The target is the DNA-directed RNA polymerase subunit omega from Fusobacteriaceae.

Target sequence (residues cited without a prefix): MKKGITYDELLDKIPNKYVLATVAGKRCREIESGSESLVKGLKKDTNVQKTFREILSDKIGYDIQETTGE

Starting antibody Fv (heavy chain H: and light chain L:, each numbered sequentially): VH: EVQLVESGGGLVQPGGSLRLSCAASGYTFTSYFMHWVRQAPGKGLEWVGMIDPYDDGTRFNPNFKDRFTISADTSKNTAYLQMNSLRAEDTAVYYCATSDIQREYIDYWGQGTLVTVSS VL: DIQMTQSPSSLSASVGDRVTITCKSSQSLSSKGFSRNFLAWYQQKPGKAPKLLIYWASRLQSGVPSRFSGSGSGTDFTLTISSLQPEDFATYYCQQYFTLRYTFGQGTKVEIK

Structure prediction before any mutation:
């Protein structure tokens, strides 16, 4: 299990920083509201880290229409 | 060679408890999730739950969460399924199985151990 | 939870036949922007543990004969045996691992005539 998550790795998956922030924010709030994480990371992961691992695992992605968002 | 050997199955009365063991070898124990999957006679496969032996984090099928617990002992490369308040419908073959933490699909299975819950 | 439905529940076929088993999920096993499908197929012979055949919907596990193949995406998946052999008498299960609450199809029993 990779411990560090870099901004560049996330941008390789979602290549627009505004789309990335929007997707990650929405998904993080879903986890905060009780949705289960789609991947098992580390027990101490924050909900933001859980979200990033989901993106890096191809389980939370983006729509082509969302890539034009801010 | 990856090997998973379950043990601890047997006959138990309703309301009883039983602990199953899964001895693992041939791979880095903390790099794989360990799953428990059961199969009632003549029925399909049912996922019970899993543990990440790296940090003891678990996930459960909600149907079992109140009665079953999963643990691991990394010094023995062994995972455990503790089953409490057993019922007749818990009669099944119980398999342990592994998945790589990055690829996530179950790739190796033990031979299974039979649990019979009967008066 | 993601429900997995297999079709047919059972079938009989002759050695050499092409056999097709389908699996449908109640929600997509892939995410927008990505092509990977989190679907596996297992073979289980009577009295034995399941054996992994196919992962990521279409990738053949090492040591599995090439007559087995998988296809499909999203919610609809297919396991194909191109030329059925006597040793292929078994029950076949699809399984999703998109979520950590793994779920299996109900199984398809393949009987050799």
């Amino acid at each position: 299990m990779k411990k560090g998550i870099t901004y560049d790795e996330l941008l390789d998956k979602i290549p627009n920083k505004y789309v990335l922030a929007t997707v990650a924010g929405k998904r993080c709030r879903e986890i905060e509201s009780g949705s289960e994480s789609l991947v098992k990371g580390l027990k101490k992961d924050t909900n933001v880290q859980k979200t990033f691992r989901e993106i890096l695992s191809d389980k939370i992605g983006y729509d082509i229409q969302e890539t034009t968002g801010e | 060679e990856v090997q998973l050997v379950e043990s601890g199955g047997g006959l138990v009365q309703p309301g009883g408890s039983l602990r199953l063991s899964c001895a693992a070898s041939g791979y880095t124990f903390t790099s794989y999730f360990m799953h428990w999957v059961r199969q009632a006679p003549g029925k399909g496969l049912e996922w019970v739950g899993m543990i990440d032996p790296y940090d003891d984090g678990t996930r459960f099928n909600p149907n079992f969460k109140d009665r079953f617990t999963i643990s691991a002992d990394t010094s023995k490369n062994t995972a455990y399924l503790q089953m409490n308040s057993l019922r007749a419908e818990d009669t099944a073959v119980y398999y342990c199985a592994t998945s790589d933490i990055q690829r996530e699909y179950i790739d190796y299975w033990g031979q299974g151990t039979l649990v019979t819950v009967s008066s | 939870d993601i429900q997995m439905t297999q079709s047919p529940s059972s079938l009989s076929a002759s050695v050499g036949d092409r056999v097709t088993i389908t699996c449908k999920s109640s929600q997509s096993l892939s995410s927008k922007g990505f092509s990977r499908n989190f679907l596996a197929w297992y073979q289980q012979k009577p009295g034995k543990a399941p054996k992994l055949l196919i992962y990521w919907a279409s990738r053949l596990q090492s040591g599995v004969p090439s007559r087995f193949s998988g296809s499909g995406s999203g919610t609809d998946f297919t396991l194909t045996i191109s030329s059925l052999q006597p040793e292929d008498f078994a029950t076949y299960y699809c399984q999703q691992y998109f979520t950590l609450r793994y779920t299996f199809g109900q199984g398809t029993k393949v009987e050799i005539k």

Every structure and every outcome described here is a computational prediction, not a measurement.

The first step combines H:Phe33Trp, L:Lys32Val and L:Phe98His. H:Phe33 rests against Lys40, L:Lys32 pairs its backbone with Tyr62 and its charge with Asp63, and L:Phe98 lies against Leu38 and Lys59. The combination is expected to hurt badly, and the starting Fv remains the working design. No reliable complex emerges, so the damage cannot be traced to any one edit.

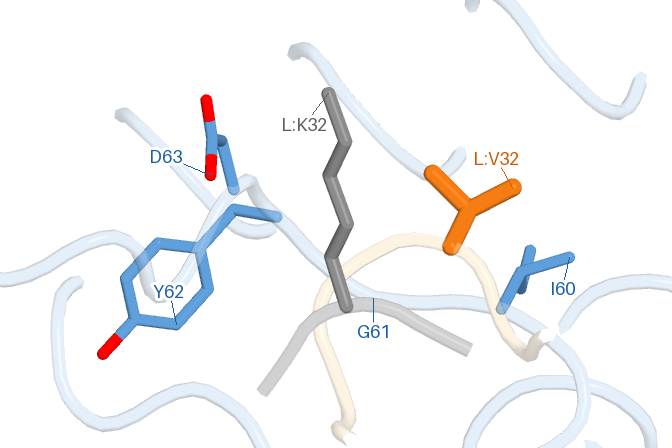
L:Lys32Val near Gly61, Tyr62 and Asp63, with the old side chain in gray, the new one in orange and the target's residues in blue. In every panel, a dashed line is a polar contact in that particular model; the text follows the consensus of the predictions, so the two can differ.

Next is H:Asp55Gly, in CDR-H2, where the aspartate forms a salt bridge with Lys40 and a hydrogen bond to the backbone of Lys43. This edit is expected to hurt a great deal. The Fv finds no convincing placement, probably because glycine gives up a carboxylate well suited to this lysine-rich loop and makes the CDR floppier too.

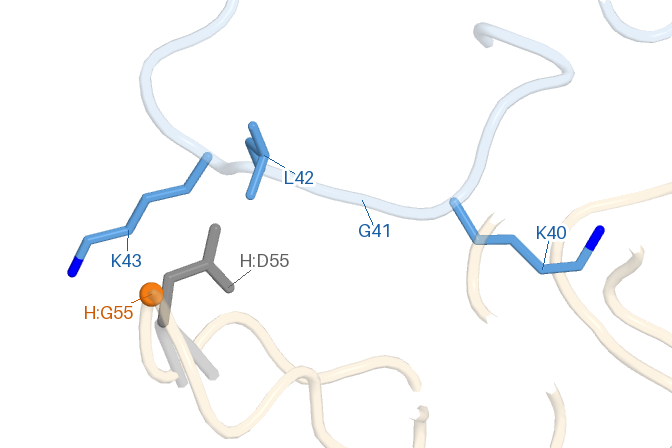
H:Asp55Gly beside the target's Lys40 to Lys43.

H:Tyr54Leu, L:Ser31Trp and L:Phe38Arg are then made together. H:Tyr54 leans on Leu42, L:Ser31 hydrogen-bonds to the backbone of Lys59 and Gly61, and L:Phe38 lies against Lys59. We expect the set to hurt severely. There is no dependable structure to inspect, though a bulky ring at L:31 and a positive charge beside Lys59 are both plausible causes.

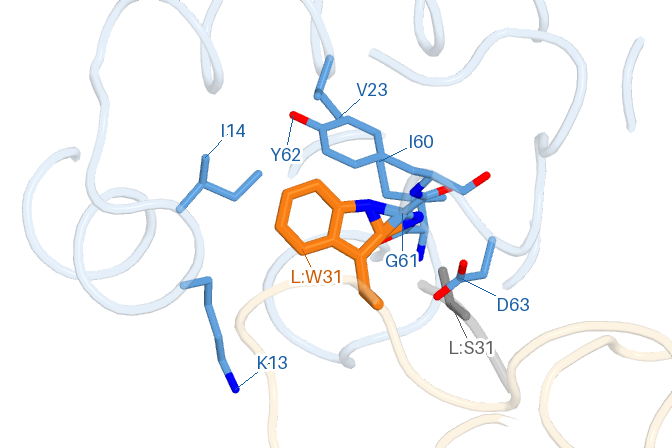
L:Ser31Trp with Lys13, Ile14, Val23 and Ile60 to Asp63.

L:Ser31Ala takes the hydroxyl off that same CDR-L1 serine, the one bonded to the Lys59 and Gly61 backbone. It is expected to help, and it enters the working design. The hydrogen bonds go, but alanine sits against Lys59 and Ile60, while nearby L:Phe34 trades contact with Gly61 for Tyr62. A snug nonpolar fit seems to be worth more here than the hydroxyl's bonds.

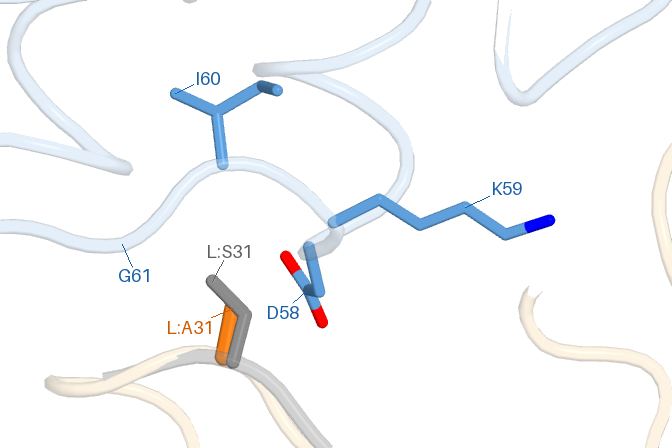
L:Ser31Ala next to Asp58, Lys59, Ile60 and Gly61.

In CDR-H3, H:Glu104Phe replaces a glutamate that forms a salt bridge with Lys59. The edit is expected to hurt greatly, and the model can no longer place the Fv with any certainty. Other side chains cover the hydrocarbon stem of Lys59, but its charged tip likely needs an acidic partner, which a ring cannot supply.

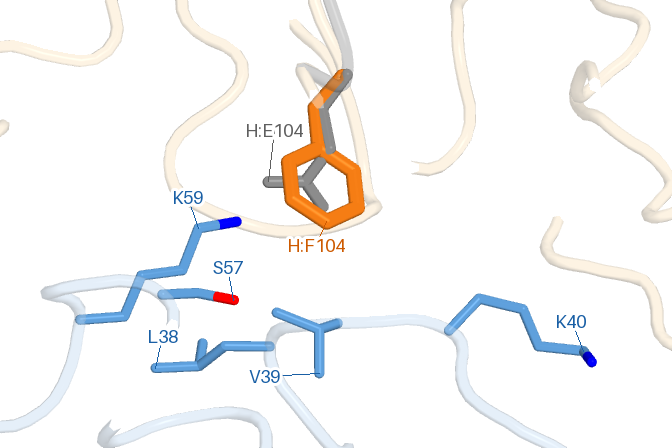
H:Glu104Phe overlaid on the earlier pose, with Leu38 to Lys40, Ser57 and Lys59.

The following step, L:Lys32Thr, shortens a side chain that lies along Tyr62 and Asp63 and pairs with the latter's charge. This is expected to hurt. Threonine keeps the backbone hydrogen bond and the contact with Tyr62 but loses Asp63, suggesting that the long, positive side chain adds something the backbone alone cannot.

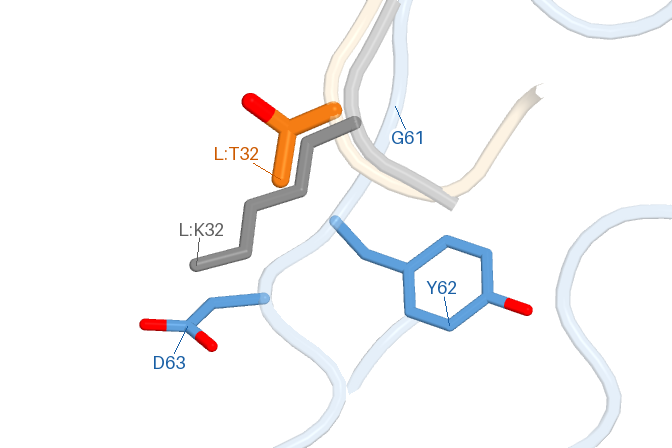
L:Lys32Thr alongside Gly61, Tyr62 and Asp63.

L:Leu100Phe enlarges a CDR-L3 residue that nestles against Leu38, Val39 and Lys40. The larger residue is expected to hurt binding. It touches only Lys40, and the backbone of H:Asp55 loses a hydrogen bond to Lys43. A flat, rigid ring apparently follows this loop less well than a branched leucine.

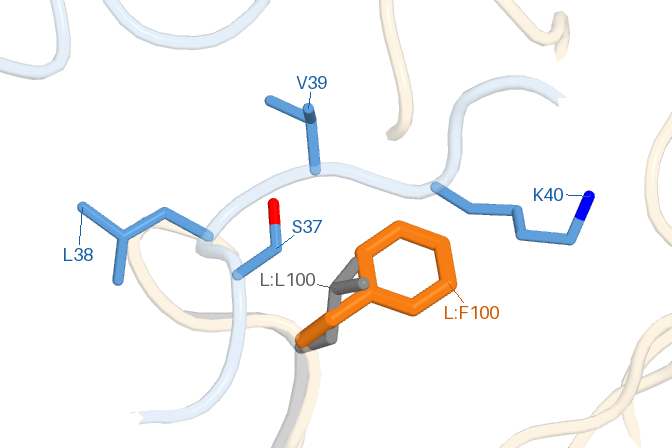
L:Leu100Phe against Ser37, Leu38, Val39 and Lys40.

The light chain then receives L:Ala31Tyr, L:Phe98Ile and L:Arg101Val. The alanine touches Lys59 and Ile60, the phenylalanine Leu38 and Lys59, and the arginine forms a salt bridge with Glu36. Together they are expected to hurt heavily, with no trustworthy complex to read. Crowding at L:31 would fit the earlier tryptophan result, but neither large residue is tested alone.

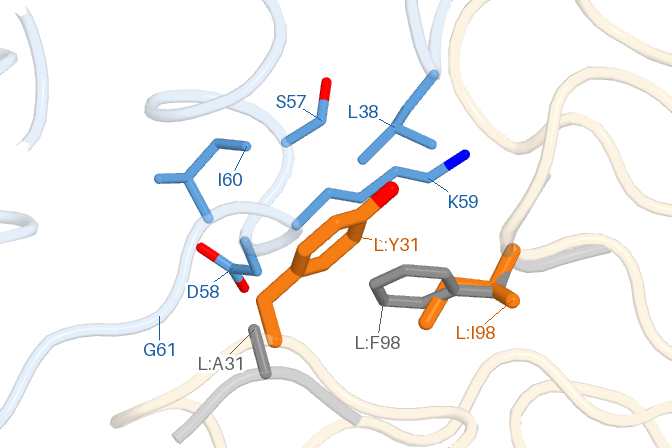
L:Ala31Tyr and L:Phe98Ile overlaid on the earlier pose, with Leu38 and Ser57 to Gly61.

L:Arg101Leu removes the charge that pairs with Glu36, this time as a lone edit. It is expected to make little difference, and the working design keeps its arginine. Leucine makes no lasting contact with the target, while H:Asp52 picks up a salt bridge with Lys2. Either the Glu36 pairing is worth little or the new one makes up for it.

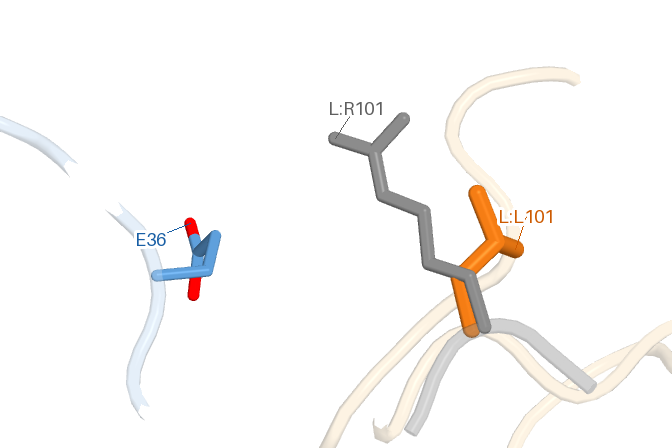
L:Arg101Leu and the target's Glu36.

With L:Phe38Val, the CDR-L1 ring that lies against Lys59 becomes a short, branched side chain. This is expected to hurt badly. No credible binding arrangement is found, perhaps because the broad aromatic face supports the lysine's stem and helps shape the CDR in a way valine cannot.

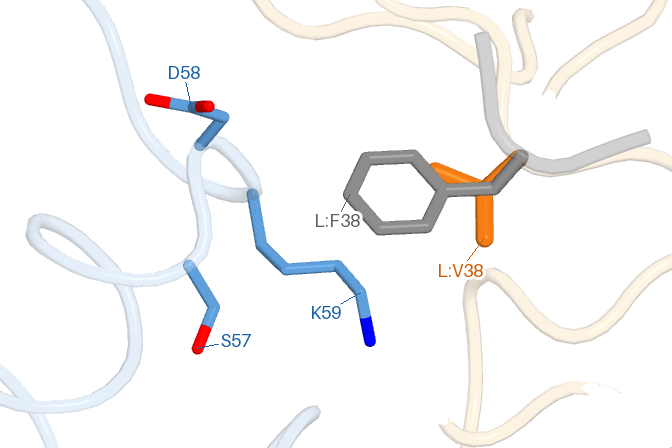
L:Phe38Val near Ser57, Asp58 and Lys59.

The next step brings H:Tyr54Arg, L:Lys32Arg and L:Phe34Gln. Beforehand, H:Tyr54 contacts Leu42, L:Lys32 holds Tyr62 and Asp63, and L:Phe34 touches Lys13, Asp58 and Tyr62. The trio is expected to help, and all three edits join L:Ala31 in the working design.

H:Arg54 keeps the Leu42 contact and adds a hydrogen bond to the Gly41 backbone, although it brings a positive charge close to Lys40. L:Arg32 does what the lysine did, salt bridge included. L:Gln34 stays against Asp58 and hydrogen-bonds to the backbone of Lys13 and Ile60. Satisfying exposed main-chain groups may explain the gain, but no single edit can be given the credit.

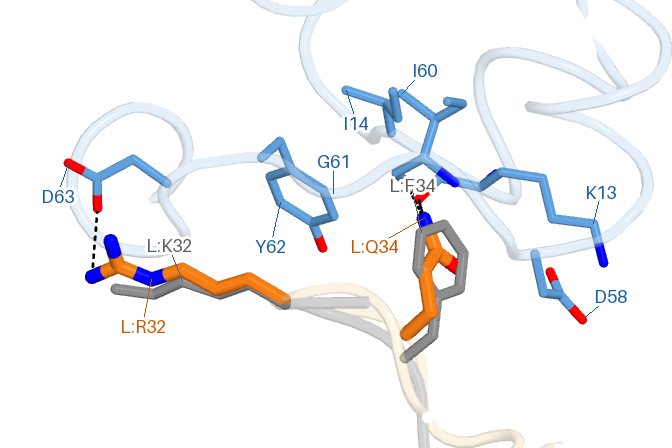
L:Phe34Gln and L:Lys32Arg with Lys13, Ile14, Asp58 and Ile60 to Asp63.

L:Thr99Trp alters a CDR-L3 residue that only grazes Leu38. It is expected to hurt a great deal, and the complex becomes too uncertain to interpret. The threonine's slight contact does not explain this, though there may be no room for an indole between the contact residues L:Phe98 and L:Leu100.

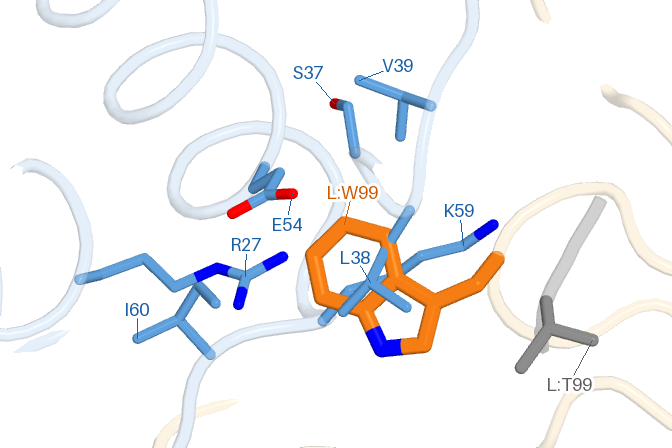
L:Thr99Trp overlaid on the earlier pose, with Arg27, Ser37 to Val39, Glu54, Lys59 and Ile60.

H:Phe33Trp returns, now with L:Arg32Ile and L:Leu100Ser. The original residues contact Lys40, the Tyr62 and Asp63 pair, and Leu38 to Lys40, respectively. These edits are expected to hurt severely. Tryptophan still meets Lys40, as H:Arg59 now does, but isoleucine cannot form the Asp63 salt bridge and serine lets go of Leu38 and Val39. H:Asp52 also loses its salt bridge with Lys40, and H:Arg54 its bond to Gly41. The grip seems to loosen on both target loops at once.

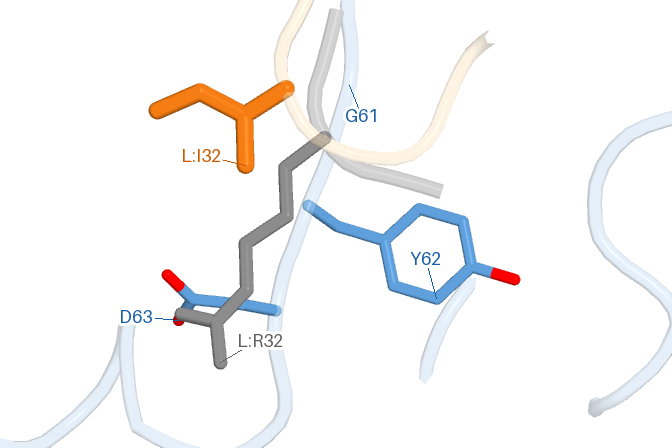
L:Arg32Ile beside Gly61, Tyr62 and Asp63.

Then come H:Phe33Pro, L:Arg36Tyr and L:Tyr97Trp. H:Phe33 flanks Lys40, L:Arg36 forms a salt bridge with Asp58, and L:Tyr97 hydrogen-bonds to Lys59 through its own backbone. We expect this step to hurt greatly. Without a reliable model, a proline-distorted backbone, a lost charge pair and added bulk all remain possible explanations.

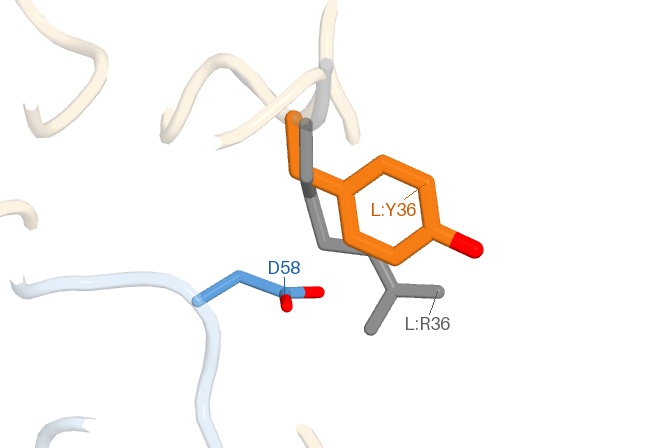
L:Arg36Tyr overlaid on the earlier pose, with Asp58.

Another step joins H:Glu104Tyr, L:Gly33Tyr and L:Phe38Lys. The glutamate pairs with Lys59, the glycine's backbone bonds to Tyr62, and the phenylalanine covers Asp58 and Lys59. The three are expected to hurt badly, and the Fv binds in a different modelled orientation. L:Tyr33 now lies against Val23, Lys26, Arg27, Glu30 and Ile60, H:Tyr104 reaches Pro15 and Tyr62, and L:Lys38 just brushes Tyr62. These contacts apparently fail to replace the hold on Lys59, in keeping with the lone edits at H:104 and L:38.

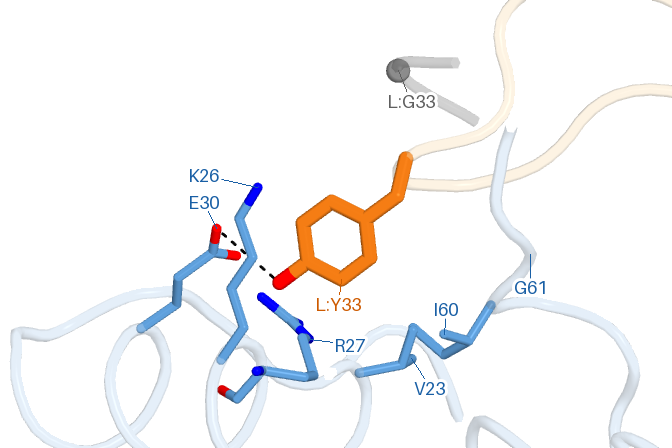
L:Gly33Tyr with the old binder overlaid on the new pose, near Val23, Lys26, Arg27, Glu30 and Ile60.

L:Leu100Phe is tried again on the current working design, where the leucine still spans Leu38, Val39 and Lys40. This time it is expected to hurt greatly. The ring keeps Val39 and Lys40 but misses Leu38, and the hydrogen bonds from H:Arg54 to Gly41 and from L:Gln34 to Lys13 disappear. As before, a poor local fit seems to disturb contacts well beyond the edit.

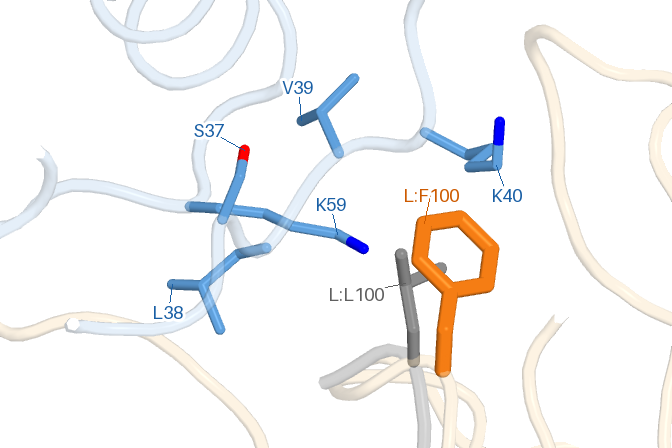
L:Leu100Phe with Ser37 to Lys40 and Lys59.

L:Arg32Lys, L:Gly33Asp and L:Tyr97Arg follow. L:Arg32 engages Tyr62 and Asp63, while the backbones of L:Gly33 and L:Tyr97 bond to Tyr62 and Lys59, respectively. The set is expected to hurt heavily and yields no convincing complex. Lysine served at L:32 earlier, so suspicion falls more on the loss of glycine's flexibility or on a new positive charge near Lys59.

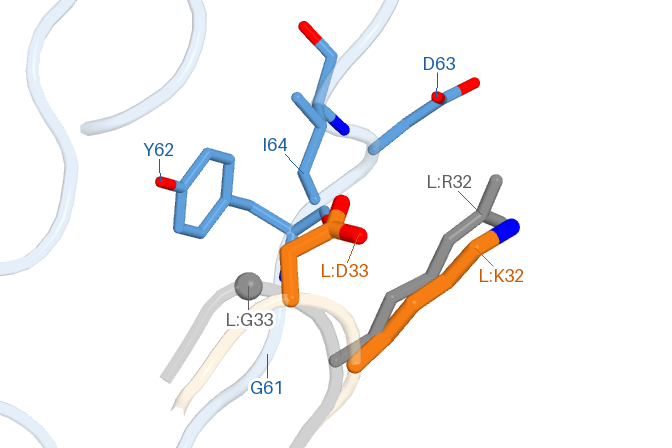
L:Arg32Lys and L:Gly33Asp overlaid on the earlier pose, with Gly61 to Ile64.

H:Asp52Gln, H:Gly57Leu and L:Arg32Gln make up the next step. H:Asp52 forms a salt bridge with Lys40, H:Gly57 lightly touches Lys40 and Lys43, and L:Arg32 pairs with Asp63. They are expected to hurt severely. The Fv shifts on the target: H:Leu57 meets Lys40, but H:Gln52 only skims it, L:Gln32 keeps Tyr62 without Asp63, and H:Arg54 leaves Gly41 and Leu42. Neutral amides are probably poor substitutes for these charges, though the leucine's bulk may contribute.

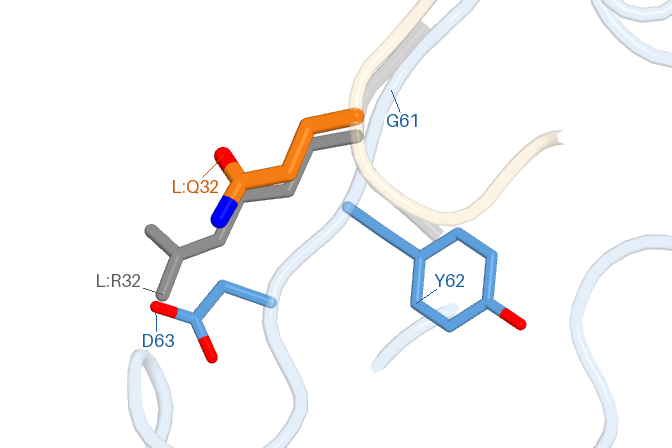
L:Arg32Gln next to Gly61, Tyr62 and Asp63.

The best design overall carries H:Tyr54Arg, L:Ser31Ala, L:Lys32Arg and L:Phe34Gln. Its interface is modelled with confidence, and it is predicted to bind far better than the starting Fv.

Its sequence is: VH: EVQLVESGGGLVQPGGSLRLSCAASGYTFTSYFMHWVRQAPGKGLEWVGMIDPRDDGTRFNPNFKDRFTISADTSKNTAYLQMNSLRAEDTAVYYCATSDIQREYIDYWGQGTLVTVSS VL: DIQMTQSPSSLSASVGDRVTITCKSSQSLSARGQSRNFLAWYQQKPGKAPKLLIYWASRLQSGVPSRFSGSGSGTDFTLTISSLQPEDFATYYCQQYFTLRYTFGQGTKVEIK

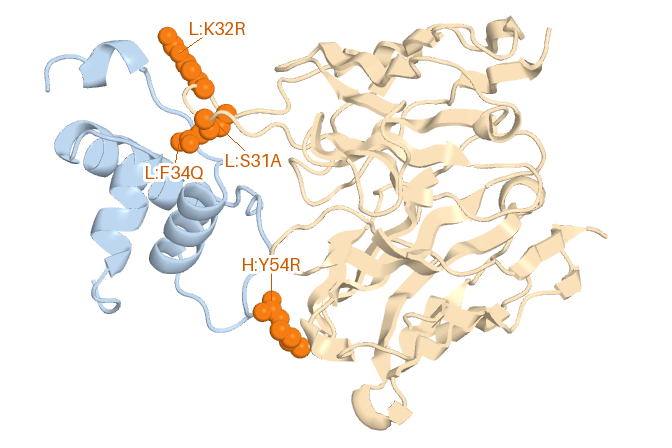
The whole final complex, with the target in pale blue, the binder in pale orange and the side chains that differ from the start as orange spheres.

The predictions favor a binder that grips two target loops, Glu36 to Lys43 and Asp58 to Asp63, by surrounding a lysine in each with acidic and nonpolar side chains. For Lys40 that means aspartates at H:52 and H:55, with H:Phe33 alongside and leucine at L:100 extending over Leu38 and Val39. For Lys59 it means glutamate at H:104, with the rings of L:Phe38 and L:Phe98 against the stem. The lone edits give the firmest support to H:Asp55, H:Glu104, L:Phe38 and L:Leu100.

Along the second loop, the models prefer a small nonpolar residue at L:31 and a long positive one at L:32 for Asp63, and they retain L:Gly33 and the L:Arg36 pairing with Asp58. Side chains that hydrogen-bond to the target's backbone, as H:Arg54 and L:Gln34 do, are favored as part of a combination, while the Glu36 salt bridge looks dispensable. The changes to avoid are removing the acids that face the lysines, shrinking L:Phe38, neutralizing L:32, and putting large rings at L:99, L:100 or, probably, L:31.